Engineer: The target is a bacterial D-ribose pyranase: MKEVGMLNAEISYAISRLGHMDEIIICDAGFPIPLGVKTIDISLAPNKPTLVEVLSELLKYFSVERAILADETRKLNPTRFNDIIGLFDKSVEVETISHAELKQRSRSVKAVVRTGDFTAYSNVLLVSGAGSRWYVEER

The starting binder is a nanobody of 113 residues: EVQLVESGGGVVQPGGSLRLSCVASRITVSTYGWAWYRQTPGNQRDWLATIRKGGKTEYADSVKGRFTVSRDNAKNTVYLQMNSLRPEDTALYYCRDTLYGYWGQGTLVTVSS

Co-folded model of the target and the binder:
Amino acid sequence: MKEVGMLNAEISYAISRLGHMDEIIICDAGFPIPLGVKTIDISLAPNKPTLVEVLSELLKYFSVERAILADETRKLNPTRFNDIIGLFDKSVEVETISHAELKQRSRSVKAVVRTGDFTAYSNVLLVSGAGSRWYVEER
Amino acid sequence: EVQLVESGGGVVQPGGSLRLSCVASRITVSTYGWAWYRQTPGNQRDWLATIRKGGKTEYADSVKGRFTVSRDNAKNTVYLQMNSLRPEDTALYYCRDTLYGYWGQGTLVTVSS
Repeated sequence: MKEVGMLNAEISYAISRLGHMDEIIICDAGFPIPLGVKTIDISLAPNKPTLVEVLSELLKYFSVERAILADETRKLNPTRFNDIIGLFDKSVEVETISHAELKQRSRSVKAVVRTGDFTAYSNVLLVSGAGSRWYVEER
Repeated sequence: EVQLVESGGGVVQPGGSLRLSCVASRITVSTYGWAWYRQTPGNQRDWLATIRKGGKTEYADSVKGRFTVSRDNAKNTVYLQMNSLRPEDTALYYCRDTLYGYWGQGTLVTVSS
């Protein structure tokens, strides 16, 4: 049986299809996911799993160049905001937009992963980027 | 059981310096981010500084330029270097891991003459 790597088959499939600049959202239990967007619902119970648990595992398996959070997360839940940004490598750019704009952007992402997280505004948009294995031929 | 133990607090004069330590057990400091907070009685904990998984640091405006967060992976320890201390820096100081959300017990810093 599979004993290593990303065990969730739907998440594995979704991240395998992400090209450069493609977007995926990891969301809290209440985020309004648009109709027609691929939804991977892994919520089990309140705060199971949390967003930070899912995000930490996910970041082992694909390279992110930019993370986008809501302004409301930084203002209203600064502990959660700082927990999320603490998971990113130094090369990852972090920016914020309004929660309304994040909802609008969710219409065009490749997938949304729903967690059980009950902490308000616990949502992050991840922009897929080239990791350190990509190269330009030296001359 | 995961434990975070802060130390290095004490009484210091205005303009002085202190170095706080947060020793982690049963979790590895290098694998995710860590933050420092402080709290005065009757108030919420205020975020001060974060060191991200990759080592990038972030600071609250109130401490930027005076406080420096760092870590020593060999000692499984996170530090907060506090310089140019002011009476308003008097508080109970906590470290927090960003993944599991554990808090330490806190270490008291008093800035007074």

Where do they meet?

Analyst: On a surface of the target made of helices, a loop and the start of a strand. All structures and outcomes here are model predictions, not experimental findings. Residues are numbered sequentially along each chain, not by an antibody scheme.

The binder's CDR1 and CDR3 meet the helix carrying target Asp83, Gly86 and Leu87, while CDR2 extends toward the loop around target Lys90. Framework residues Tyr37 and Trp47 rest against target Thr79 and Asn82, respectively.

Engineer: What does T50H/G54H do to the binder?

Analyst: Both edits are in CDR2, where Thr50 grazes target Asn82 and Gly86, and Gly54 grazes target Asp89 and Lys90. The candidate ranks worse than the starting design, which remains the reference, meaning the best design so far. No reliable pose emerges. The two rings may crowd the interface, but their effects cannot be separated.

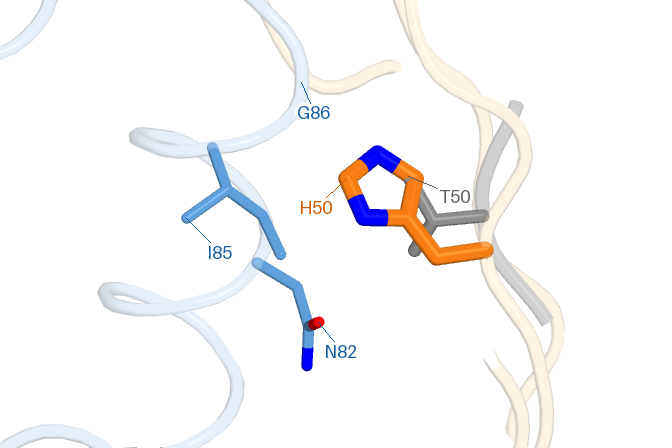
T50H is shown near target Asn82, Ile85 and Gly86, with the old side chain gray, the new one orange and target residues blue. Dashes in these pictures mark polar contacts in a single prediction; the text follows the consensus of the predictions, so the two can differ.

Engineer: And G33H/R96P?

Analyst: Gly33 in CDR1 shares a backbone hydrogen bond with target Gly86. Arg96 in CDR3 lies against target Thr79 and forms a salt bridge with target Asp83. Predicted binding is greatly reduced, and the binder's placement is uncertain. Proline cannot keep the salt bridge, and histidine adds bulk where the backbones meet, so either could be responsible.

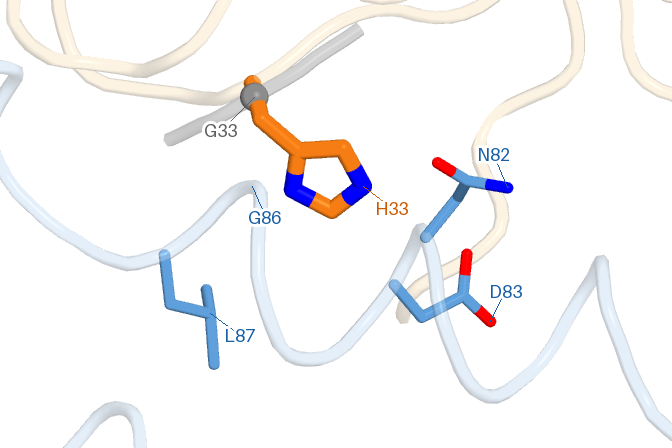
G33H is shown with target Asn82, Asp83, Gly86 and Leu87.

Engineer: How does R52F fare?

Analyst: Arg52 in CDR2 contacts target Ile85 and hydrogen-bonds to the backbone of target Val92. This candidate ranks far worse, with no dependable pose. Phenylalanine could cover a hydrophobic surface, but its side chain donates no hydrogen bond, and that loss probably goes uncompensated.

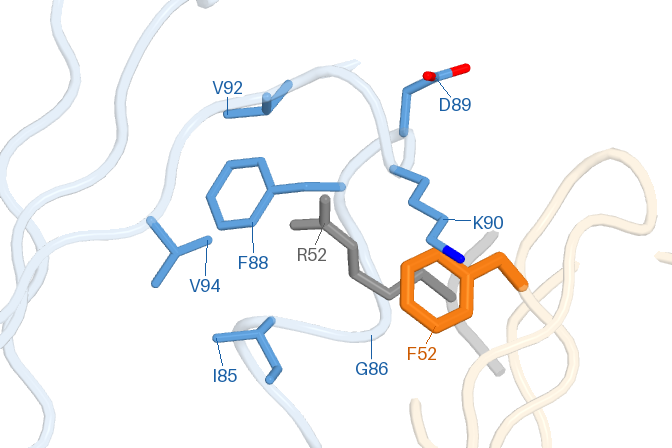
R52F is shown with target residues including Ile85, Phe88 and Val92.

Engineer: What about G54N?

Analyst: The binder's Gly54 only brushes target Asp89 and Lys90. Asparagine is predicted to be very harmful, and no convincing complex results. It might disturb the shape of CDR2, but such faint contacts do not explain so large a loss.

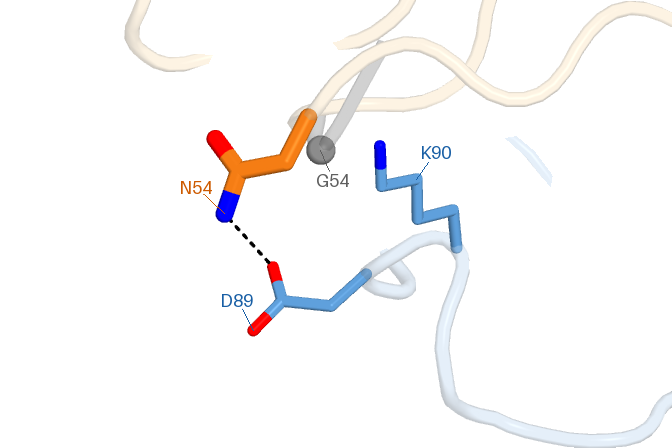
G54N is shown beside target Asp89 and Lys90.

Engineer: What happens with L99R?

Analyst: Leu99 in CDR3 sits against target Leu87. Predicted binding is improved, and this candidate becomes the reference. Arg99 keeps that contact, reaches target Glu53 and Ser56, and hydrogen-bonds to the serine. Its hydrocarbon stem likely stands in for leucine, while its positive tip suits the polar, acidic surface beyond.

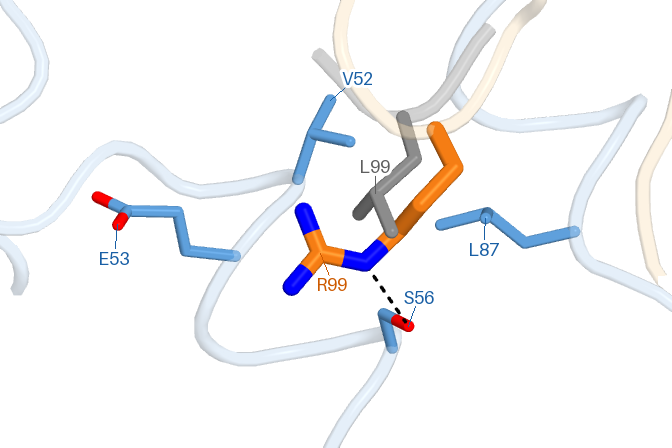
L99R is shown with target Val52, Glu53, Ser56 and Leu87.

Engineer: From there, what does T50Y/R99Y give?

Analyst: In this reference, the binder's Thr50 hydrogen-bonds to target Asn82, and its Arg99 touches target Glu53, Ser56 and Leu87. The pair ranks far worse and cannot be placed with confidence. Crowding at position 50 or the lost charge at 99 could each contribute.

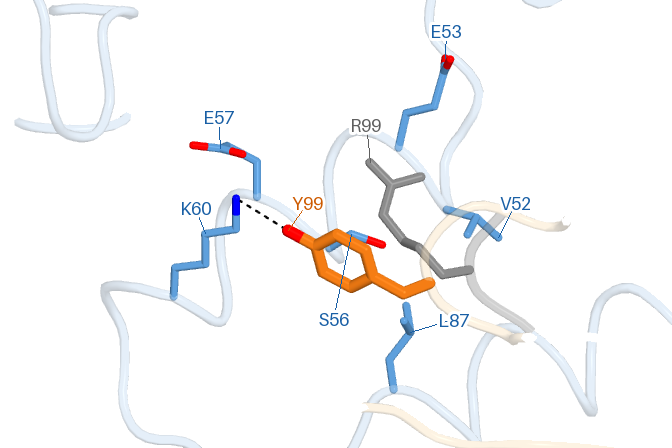
R99Y is shown with target residues including Glu53, Ser56, Lys60 and Leu87.

Engineer: And R52I?

Analyst: This replaces the binder arginine that touches target Ile85 and bonds to the backbone of target Val92. Predicted binding is sharply reduced, with no trustworthy pose. Isoleucine is short and nonpolar, so, like phenylalanine, it presumably gives up the hydrogen bond without enough in return.

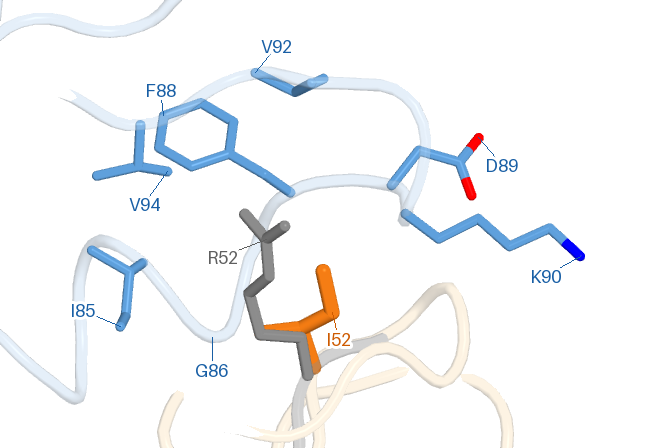
R52I is shown with target residues including Ile85, Asp89 and Val92.

Engineer: How does K53Y compare?

Analyst: Lys53 in CDR2 makes a backbone-to-backbone hydrogen bond with target Gly86. The edit is predicted to be harmful. Tyr53 keeps the bond and leans on target Asp89, so the contacts alone do not explain the decline. Possibly a positive side chain is a better neighbor for that aspartate.

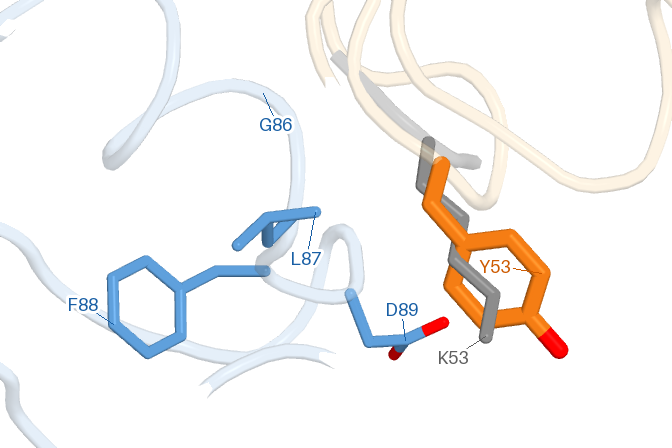
K53Y is shown with target Gly86, Leu87, Phe88 and Asp89.

Engineer: What comes of G33A?

Analyst: The binder's Gly33 bonds through its backbone to target Gly86. With alanine, the candidate ranks far worse and has no reliable pose. Since the edit adds just a methyl group, the position probably either lacks room for a side chain or needs a backbone shape that favors glycine.

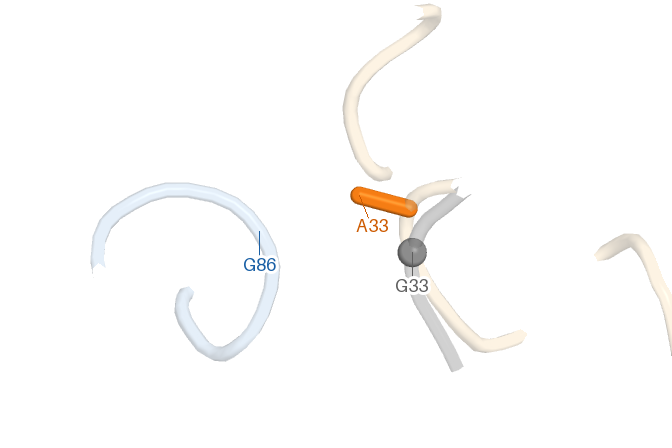
G33A is shown next to target Gly86.

Engineer: And G54D?

Analyst: Gly54 of the binder lies at the fringe of target Asp89 and Lys90. Predicted binding is greatly reduced, and the pose is uncertain. Repulsion from target Asp89 is conceivable, but neutral asparagine also does badly, so charge is unlikely to be the whole explanation.

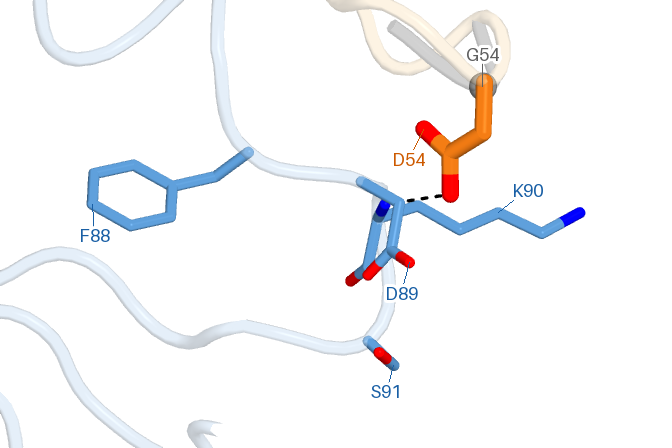
G54D is shown with target Phe88, Asp89, Lys90 and Ser91.

Engineer: What does T50K do?

Analyst: The binder's Thr50 hydrogen-bonds to target Asn82. Lysine is predicted to be very harmful, leaving no credible pose. Taken with the histidine and tyrosine candidates, both of which carry a second edit, this suggests a spot suited to a small polar side chain.

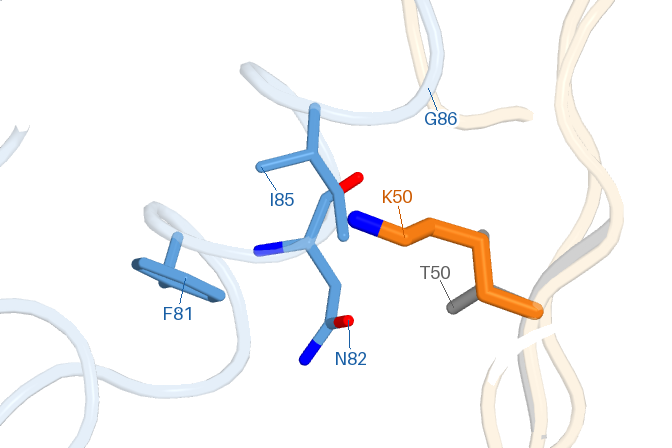
T50K is laid onto the reference's pose, near target Phe81, Asn82, Ile85 and Gly86.

Engineer: How about R52W/E58W?

Analyst: Both are in CDR2. Arg52 engages target Ile85 and the backbone of target Val92, while Glu58 only skims that isoleucine. Predicted binding is essentially unchanged, so the reference stays.

Trp52 contacts target Ile85, Gly86, Phe88 and Val94, and Trp58 contacts target Arg74, Ile85 and Val94. The binder's Gly54 also gains a backbone hydrogen bond with target Phe88. Broader hydrophobic coverage and the new bond may offset the loss of arginine, though neither tryptophan is assessed alone.

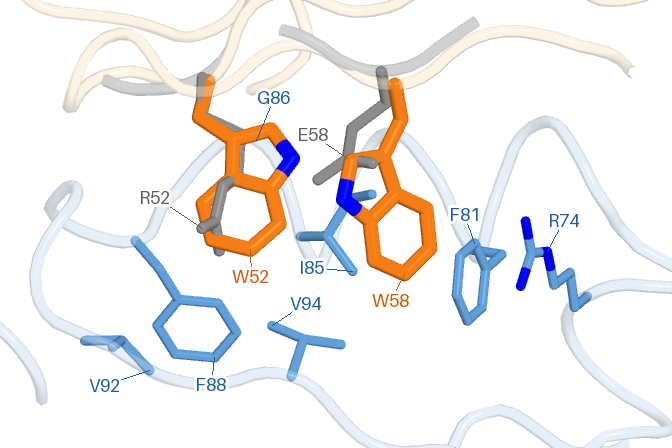
R52W/E58W is shown with target residues including Arg74, Ile85, Phe88 and Val94.

Engineer: What is the effect of K56R?

Analyst: Lys56 in CDR2 rests against target Lys90. The candidate ranks better and becomes the reference, carrying K56R along with L99R. Arg56 keeps the contact, hydrogen-bonds to the backbone of target Lys90 and forms a salt bridge with target Glu93. The charge is the same, so the gain likely comes from arginine's reach and its broad tip, which can engage several acceptors at once.

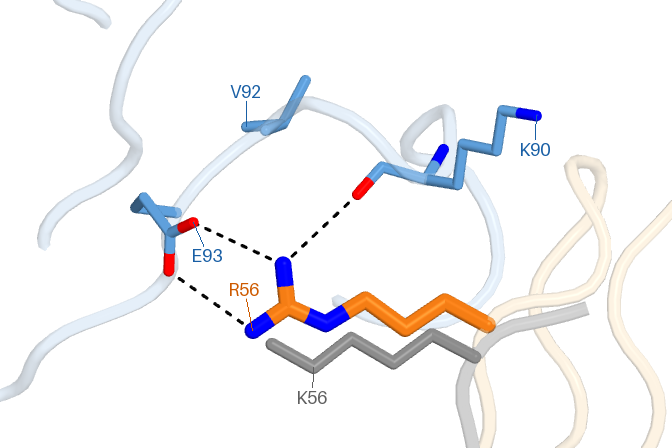
K56R is shown with target Lys90, Val92 and Glu93.

Engineer: And G54Q/T98S?

Analyst: The binder's Gly54 lightly touches target Asp89 and Lys90, and Thr98 in CDR3 sits against target Asp83 and Gly86. Together the edits are predicted to be helpful, and both enter the reference.

Gln54 makes fuller contact with the same two loop residues, and Ser98 keeps threonine's partners. In CDR1, Tyr32 gains contacts with target Ser56 and Leu87, and Gly33 regains its backbone bond to target Gly86, which is absent in the preceding reference. The binder's Lys53 loses its own bond to that glycine, and its Arg99 packs less against target Ser56 while keeping the hydrogen bond.

The binder may be settling slightly differently, but neither edit can take the credit alone. The contacts do not explain why glutamine is accepted here when asparagine and aspartate alone are not.

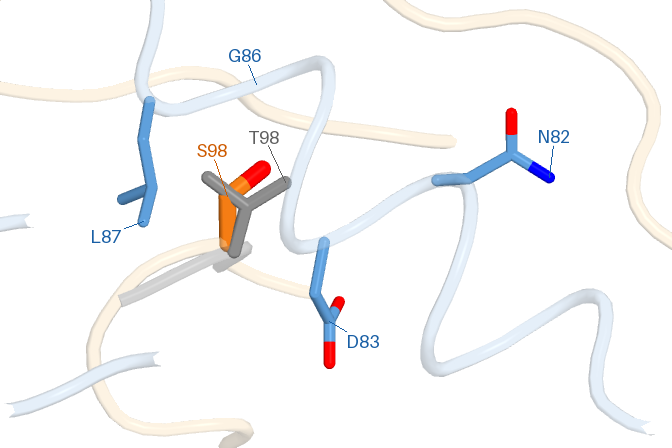
T98S is shown with target Asn82, Asp83, Gly86 and Leu87.

Engineer: Where does Q54K/R96I land?

Analyst: The binder's Gln54 lies against target Asp89 and Lys90, and its Arg96 touches target Thr79 and pairs with target Asp83. The candidate ranks far worse, without a dependable pose. Loss of the salt bridge is a plausible cause, as with the proline candidate, but a second edit clouds both cases.

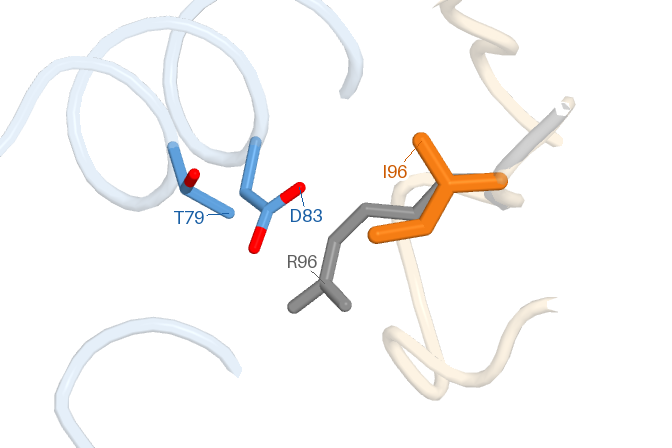
R96I is laid onto the reference's pose, beside target Thr79 and Asp83.

Engineer: What about R56N/R99Q?

Analyst: The binder's Arg56 now bonds to the backbones of target Lys90 and Val92 and pairs with target Glu93. Its Arg99 contacts target Glu53 and Leu87 and bonds to target Ser56. Predicted binding is greatly reduced.

Asn56 retains only packing against target Lys90, and Gln99 only the bond to target Ser56, a residue the binder's Tyr32 no longer touches. New hydrogen bonds link binder Thr50 to target Asn82 and binder Arg52 to the backbone of target Ile85. These apparently cannot make up for losing two long, positive side chains beside glutamates.

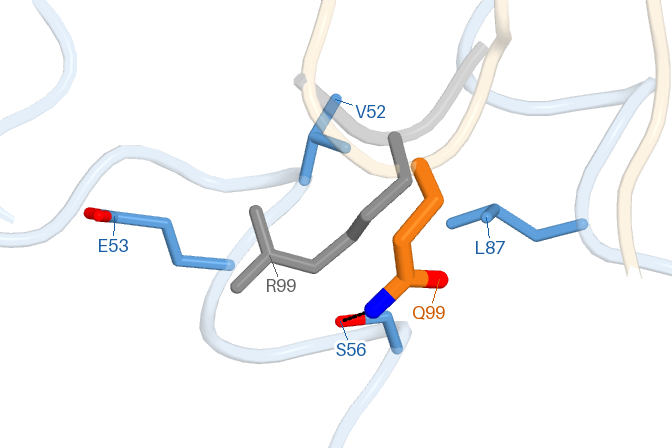
R99Q is shown with target Val52, Glu53, Ser56 and Leu87.

Engineer: And R99Y by itself?

Analyst: The binder's Arg99 spans target Leu87, Ser56 and Glu53. With tyrosine there, the candidate ranks worse. Tyr99 touches the leucine and serine but loses the hydrogen bond and the glutamate contact, and binder Tyr32 comes away from target Ser56 and Leu87. The ring seems to supply packing without replacing arginine's polar interactions.

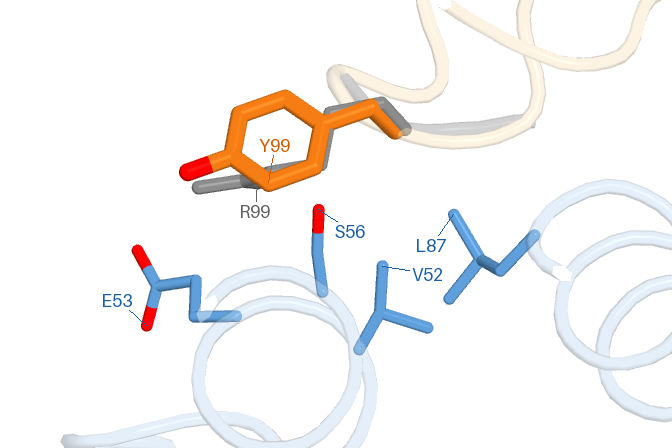
R99Y is shown with target Val52, Glu53, Ser56 and Leu87.

Engineer: Which design is best overall?

Analyst: The reference carrying G54Q/K56R/T98S/L99R. It ranks far better than the start, and its interface is predicted with confidence.

Its sequence is: EVQLVESGGGVVQPGGSLRLSCVASRITVSTYGWAWYRQTPGNQRDWLATIRKQGRTEYADSVKGRFTVSRDNAKNTVYLQMNSLRPEDTALYYCRDSRYGYWGQGTLVTVSS

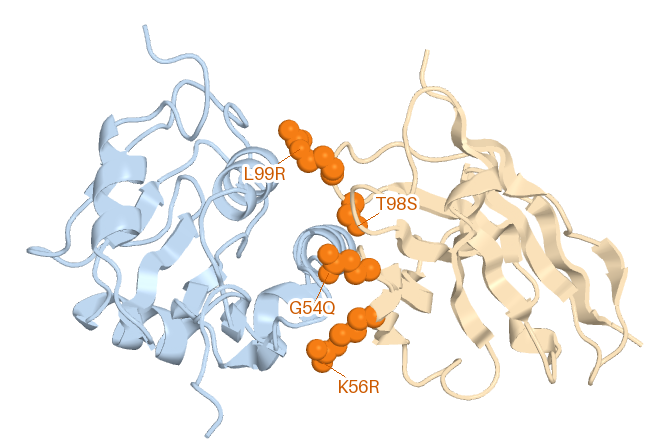
The final complex is shown with the target pale blue, the binder pale orange and the side chains that differ from the start as orange spheres.

Engineer: So what does this target want from a binder?

Analyst: The predictions favor a close backbone fit at target Gly86, surrounded by arginines reaching acidic side chains and backbone oxygens. Binder Arg56 pairs with target Glu93, binder Arg96 pairs with target Asp83, and binder Arg99 stretches from target Leu87 to Ser56 and Glu53. Binder Arg52 bonds to the target backbone at Asp89 and Val92, although tryptophans at both 52 and 58 rank about as well in an earlier reference.

On the binder, they also favor glycine at 33, threonine at 50, lysine over tyrosine at 53, and Gln54 together with Ser98. Its Tyr32, Tyr37 and Trp47 supply aromatic packing, though no edit tests them.

They argue against even a methyl group at 33, a long side chain at 50, a lone phenylalanine or isoleucine swap at 52, asparagine or aspartate at 54, and trading away the arginines that face the target's acidic residues.